Mutating a minibinder against a cupin type-2 domain protein

The starting design is a 70-residue minibinder that sits with two helices against a cupin type-2 domain-containing protein from the Terrabacteria group. All structures and binding outcomes here come from computation rather than experiment.

Target sequence: MADPRRYQTLDGSTINELLHPKHDRVRGMSIAEATVAAGARTHPHRHRAGEEVYYTLSGEGVLQLGGRQERMQPGSIHLIEPGVDHSVTALADAPLRFLCVTAPPYSHEDTELTSPVEA

Starting design: MLFKSVDEAVEVFEETAKMVKEKMKDPEEARIIMEAVLIFFRNVVGRRFSEEDRRELFRRIGEIFDEAMN

In silico complex, binder last:
Amino acid sequence: MADPRRYQTLDGSTINELLHPKHDRVRGMSIAEATVAAGARTHPHRHRAGEEVYYTLSGEGVLQLGGRQERMQPGSIHLIEPGVDHSVTALADAPLRFLCVTAPPYSHEDTELTSPVEA
Amino acid sequence: MLFKSVDEAVEVFEETAKMVKEKMKDPEEARIIMEAVLIFFRNVVGRRFSEEDRRELFRRIGEIFDEAMN
């Protein structure tokens, strides 16, 4: 594993892990910056246990959350509860960047991709 | 339970604020990150506590945020 803080996820976003208990003196949670390329859409996924807050930093997009859509724009806040399918689509004019605060700390093992092309 | 008591949650928030300040060279970036963490504590962590404990939690982490992010 080459870069423990910076990676692309299976959902297609680029992650910079700002704080994670694996590397930092933080407990019970993790904080990451996610970037979705302009015009791109992440694969739908859900977390078994993880509760997340998305805090949008720049760009605009749409969060598909369960059966509804939520607009993402700088300053937007979205709560994602465990088990809820979600995905993000960035508008075409700029990358969408947002913070993910997650508890328990983010893990690939807690994350399940769902049917990305059907939802 | 994410955290077992208000005291533990406050300790974690304070430790997190210190680490964010240490890691982020730009104070404004640190403030933005800690705003997101504060929102997480209010909407996710706080849900696990009674109304009485939630009020105490929010008061204490708000004070820490104000002191740390000046």

The binder's second helix lays Ile32, Ile33, Ala36, Val37, Ile39 and Phe40 over a largely hydrophobic face of the target's strands, including Ile31, Val53, Tyr55, Leu99 and Val101. Further along, binder Arg47 and Arg48 pair with target Glu81 and Glu51. The first helix follows a charged target loop, forming salt bridges with its Asp24 and Arg27. Each round mutates the template, meaning the best binder so far, and is judged against it.

Round 1. Glu11 to Asp together with Ala36 to Val gives a far poorer predicted binder than the template. Beforehand, Glu11 forms a salt bridge with target Arg27 and Ala36 rests on target Tyr55. The mutant cannot be placed reliably, so its contacts are unknown. A shorter acid, a bulkier side chain against the strands, or both could be responsible.

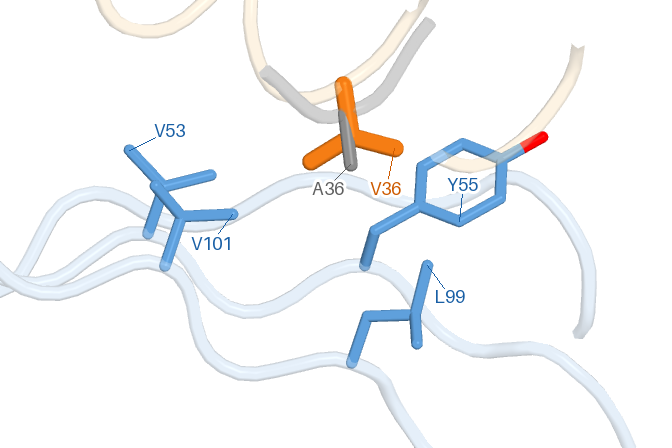
Ala36 to Val, with the old side chain in gray, the new one in orange, and target Val53, Tyr55, Leu99 and Val101 in blue. Each close-up shows one of several predicted models, with close polar atoms joined by dashes; only those that persist from model to model count as bonds in the text.

Round 2. Once Ile33 to His is in the sequence, predicted affinity is lower. Isoleucine nestles among target Leu18, Ile31 and Leu99, while histidine keeps only the leucines. Binder Val37 also loses target Met29, although binder Met19 gains target Asp24. A flat, polar ring probably suits this aliphatic patch less well, and Ile33 stays.

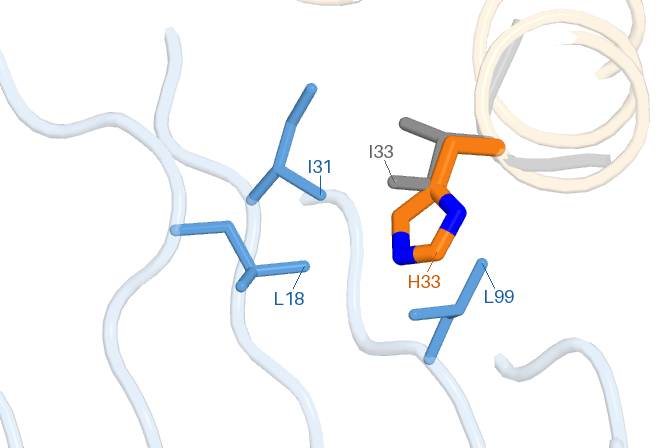
Ile33 to His beside target Leu18, Ile31 and Leu99.

Round 3. Lys23 to His brings a large loss in modelled complex formation. Lysine lies against target Leu19 and pairs with target Asp24, despite the target's positive Arg5 nearby. No dependable bound arrangement emerges with histidine, which is shorter and mostly uncharged and so may be unable to replace the salt bridge. The mutation is dropped.

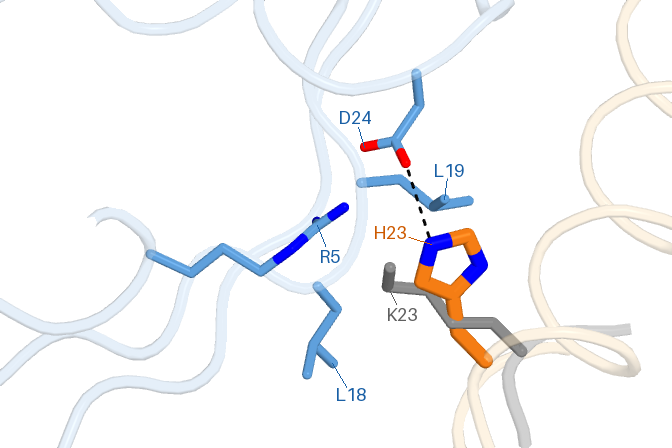
Lys23 to His with target Arg5, Leu18, Leu19 and Asp24.

Round 4. Binding after Ile32 to Thr is predicted to be better than that of the template. Both side chains lean on target Tyr55, so the contacts do not explain the gain, though a smaller, more polar residue may suit this spot. Thr32 enters the template.

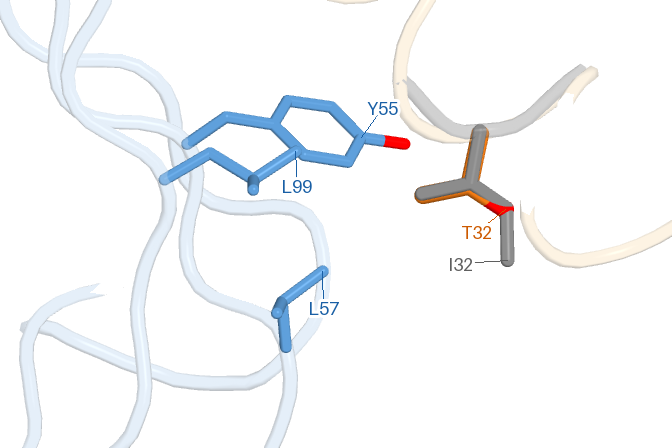
Ile32 to Thr near target Tyr55, Leu57 and Leu99.

Round 5. Val20 to Arg sharply lowers predicted affinity. Valine only grazes target Leu19, and with arginine the binder finds no convincing position on the target. A long, charged side chain is plausibly hard to accommodate beside that leucine. The template keeps Val20.

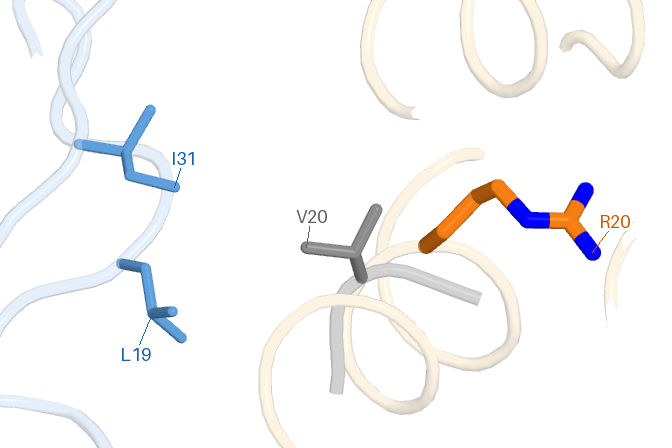
Val20 to Arg with target Leu19 and Ile31.

Round 6. Met19 to Gln makes a better predicted binder than the template. Methionine touches target Leu19. Glutamine keeps that contact, reaches target Arg25 and Val26, and hydrogen bonds to the Arg25 backbone. Binder Lys23 and Met24 also settle against target Asp24 and Leu18, respectively. The amide seems to fasten the first helix to the loop in a way methionine cannot, and Gln19 is carried forward.

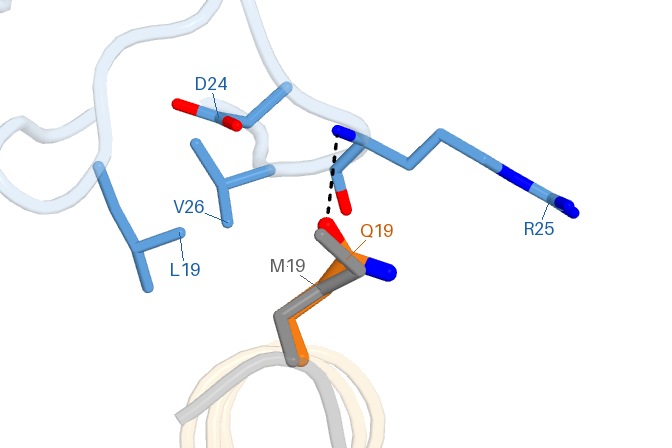
Met19 to Gln alongside target Leu19, Asp24, Arg25 and Val26.

Round 7. With Thr32 to Val in place, affinity is expected to be much lower. Either residue contacts target Tyr55, leaving the drop unexplained by contacts. Valine has nearly threonine's shape, with a methyl for the hydroxyl. Since isoleucine also does worse than threonine, the hydroxyl appears to matter more than small size alone. Thr32 stays.

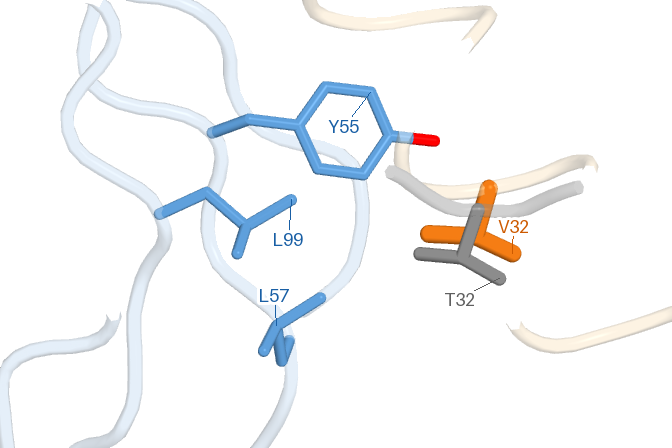
Thr32 to Val near target Tyr55, Leu57 and Leu99.

Round 8. For Ala36 to Met, the computed consequence is a large loss of binding. Alanine sits on target Tyr55 and Leu99, and methionine extends to the target's Val53, Cys100 and Val101 as well. However, binder Met24 and Ile33 both leave target Leu18, and binder Glu35 loses its hydrogen bond to target Tyr55. The extra bulk probably props the helix away from its seat, so the template retains alanine.

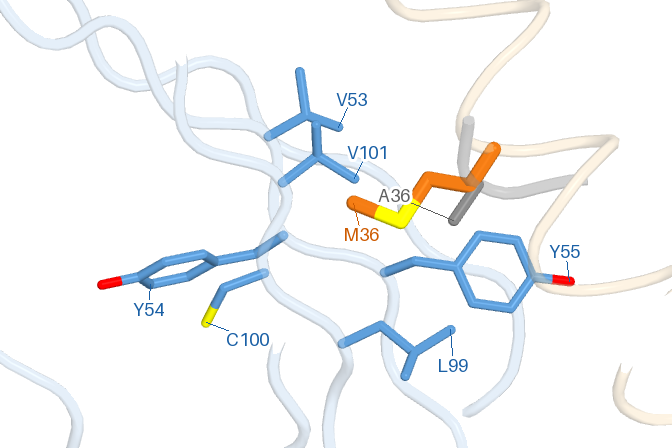
Ala36 to Met among target Val53, Tyr54, Tyr55, Leu99, Cys100 and Val101.

Round 9. After Glu11 to Gln and Ala36 to Leu, modelled binding is far worse than the template's. Glu11 pairs with target Arg27 and Ala36 meets target Tyr55 and Leu99, but the mutant has no trustworthy complex to compare. Crowding at position 36 would fit rounds 1 and 8, although removing the charge at position 11 may contribute. Neither mutation is kept.

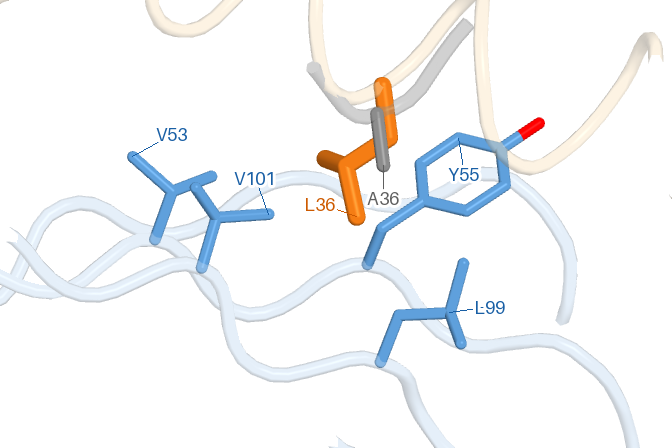
Ala36 to Leu with target Val53, Tyr55, Leu99 and Val101.

Round 10. Glu35 to Phe combined with Asn43 to Leu raises predicted affinity. Position 35 trades a hydrogen bond with target Tyr55 for packing against it. Position 43 shifts from brushing target Leu79 to brushing target Ile77, and binder Thr16 picks up target Val26. More hydrophobic cover over the strands may be the benefit, but the two effects cannot be separated. Both mutations join the template.

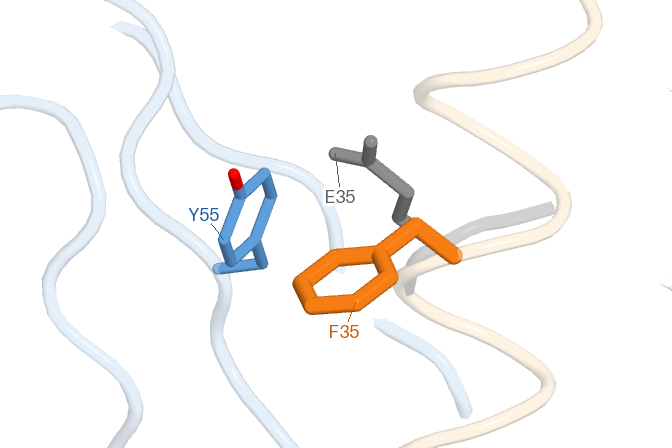
Glu35 to Phe beside target Tyr55.

Round 11. Val37 to Ile gives a binder predicted to be on par with the template. Both residues lie on target Met29 and Ile31. Binder Gln19 gains target Val26, while binder Ile33 loses target Ile31. There seems to be room for the added carbon but little use for it, and Val37 remains.

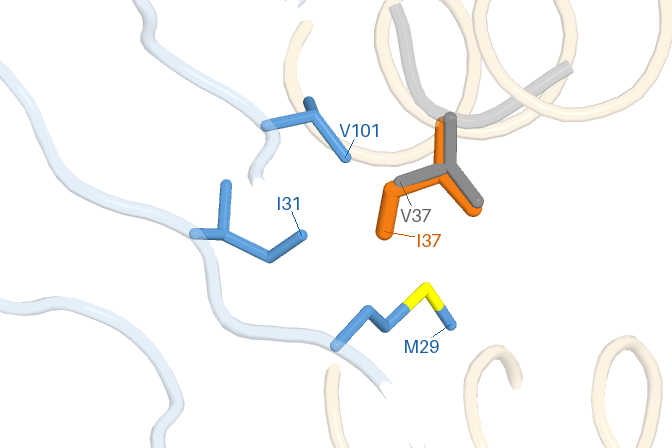
Val37 to Ile with target Met29, Ile31 and Val101.

Round 12. Once Ile33 to Leu and Phe35 to Tyr are in the sequence, computed affinity is about unchanged. Leu33 holds target Leu18 and Ile31 but gives up Leu99, and Tyr35 meets target Tyr55 as phenylalanine does. Binder Gln19 gains target Val26, and binder Met24 leaves target Leu18. Preserving aliphatic and aromatic character may be why the pair is tolerated. The template stands.

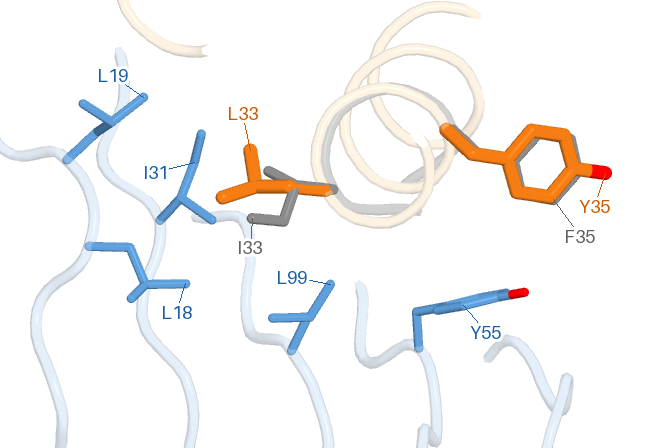
Ile33 to Leu and Phe35 to Tyr with target Leu18, Leu19, Ile31, Tyr55 and Leu99.

Round 13. Gln19 to Asn with Arg47 to Lys means a loss in predicted binding. The shorter Asn19 still touches target Leu19 and hydrogen bonds to the backbone of target Arg25, but no longer packs against that arginine. The salt bridge from position 47 moves from target Glu81 to Glu51. Binder Thr16 loses target Val26, and binder Lys23 shifts its packing from target Asp24 to Leu18. Either a looser hold on the loop or the altered charge pairing could be the cause, and both mutations are set aside.

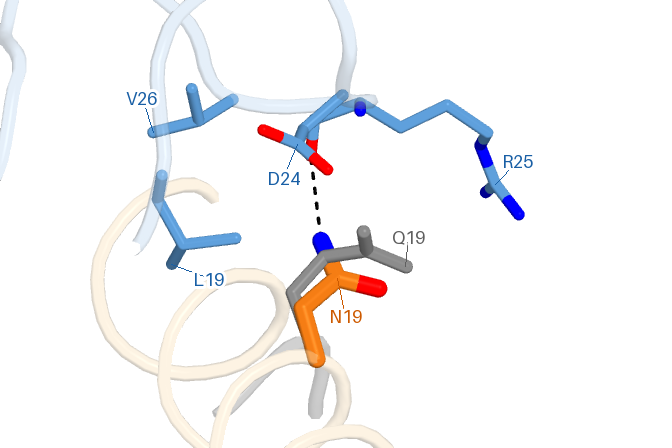
Gln19 to Asn alongside target Leu19, Asp24, Arg25 and Val26.

Round 14. Binding after Val37 to Ala is expected to roughly match the template's. Valine rests on target Met29 and Ile31, whereas alanine only skims them and target Val101. Binder Thr16 also loses target Met29. Taken with round 11, this suggests that close packing here contributes little. Valine is retained.

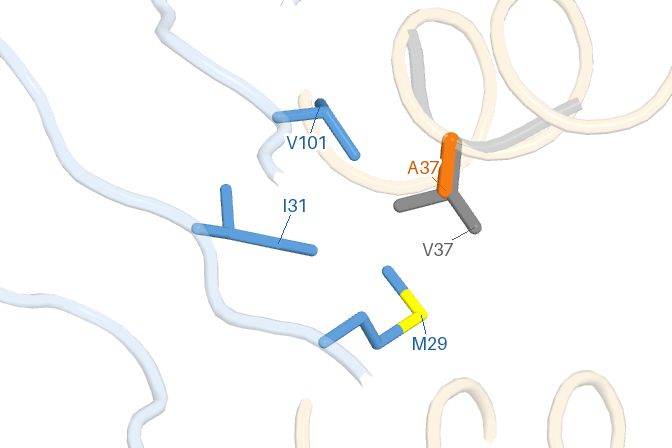
Val37 to Ala with target Met29, Ile31 and Val101.

Round 15. Val20 to Ile leaves modelled affinity about where it is. Valine by now lies against target Leu19, and isoleucine does the same. Binder Gln19 gains target Val26 as binder Thr16 loses it, and binder Phe3 leaves target Gly28. Unlike arginine, a slightly larger nonpolar residue appears to fit, but the template does not change.

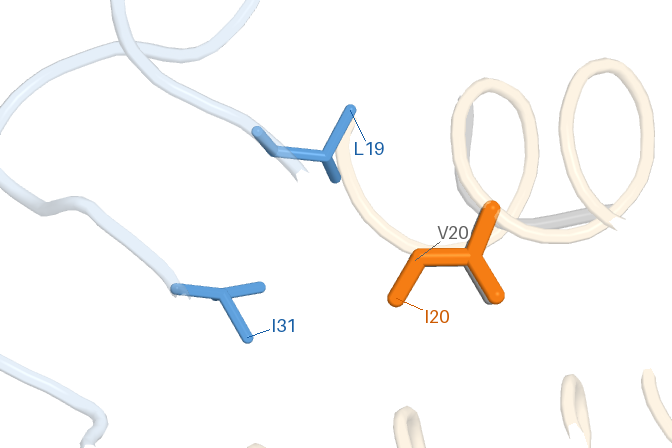
Val20 to Ile near target Leu19 and Ile31.

Round 16. Phe40 to Met yields a much poorer predicted binder than the template. Both side chains reach target Val53, Val101, Thr102 and Ala103, so the contact partners do not account for the difference. A broad, rigid ring may fill this surface better than a flexible chain. Phe40 stays.

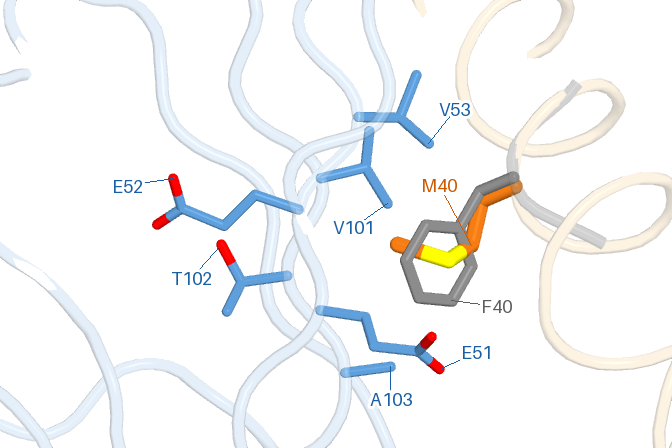
Phe40 to Met among target Glu51, Glu52, Val53, Val101, Thr102 and Ala103.

Round 17. With Met1 to Gly and Leu2 to Pro in the sequence, predicted affinity is higher. Position 1 makes no lasting contact either way, while position 2 moves from target Ala103 to target Arg27 and Gly28. Proline may steady the binder's tip against the loop, but neither mutation is tested alone. Both are adopted.

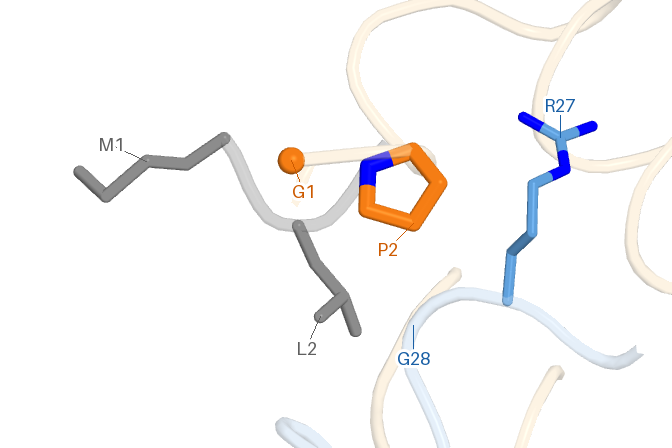
Met1 to Gly and Leu2 to Pro near target Arg27 and Gly28, with the old binder overlaid on the new pose.

The best design overall comes from round 17 and is predicted to bind far better than the start, with a confidently modelled interface. It carries Gly1, Pro2, Gln19, Thr32, Phe35 and Leu43.

Final design: GPFKSVDEAVEVFEETAKQVKEKMKDPEEARTIMFAVLIFFRLVVGRRFSEEDRRELFRRIGEIFDEAMN

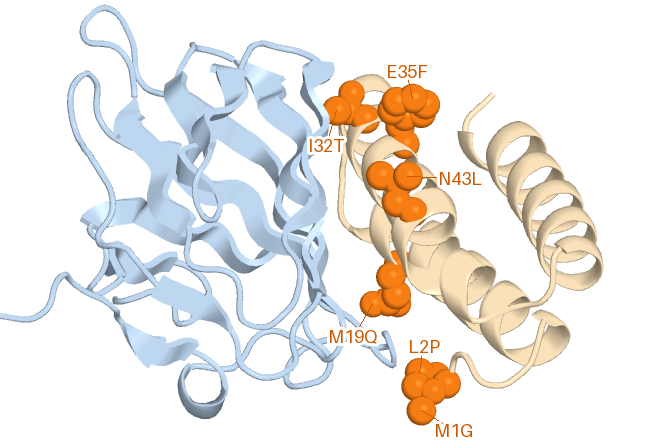
The whole final complex, with the target pale blue, the binder pale orange, and side chains that differ from the start as orange spheres.

Against the target's strands, the predictions favor a closely fitting, mostly hydrophobic helix. On the binder, that means an aliphatic residue at 33, a small alanine at 36 and phenylalanine at 40. Beside target Tyr55, they favor threonine at 32 and, as part of a pair with Leu43, an aromatic residue at 35. Position 37 accepts alanine, valine or isoleucine.

Around that core, the favored design is more polar. Binder Gln19 bonds to the backbone of target Arg25, and binder Lys23 pairs with target Asp24. The binder's Glu8, Glu11 and Glu15 engage target Arg27, with the Gly1 and Pro2 tip alongside, while its Arg47 and Arg48 meet the acidic patch of target Glu51 and Glu81. The predictions argue against bulk at binder position 36, methionine at 40, valine or isoleucine at 32, arginine at 20, and histidine at 23 or 33.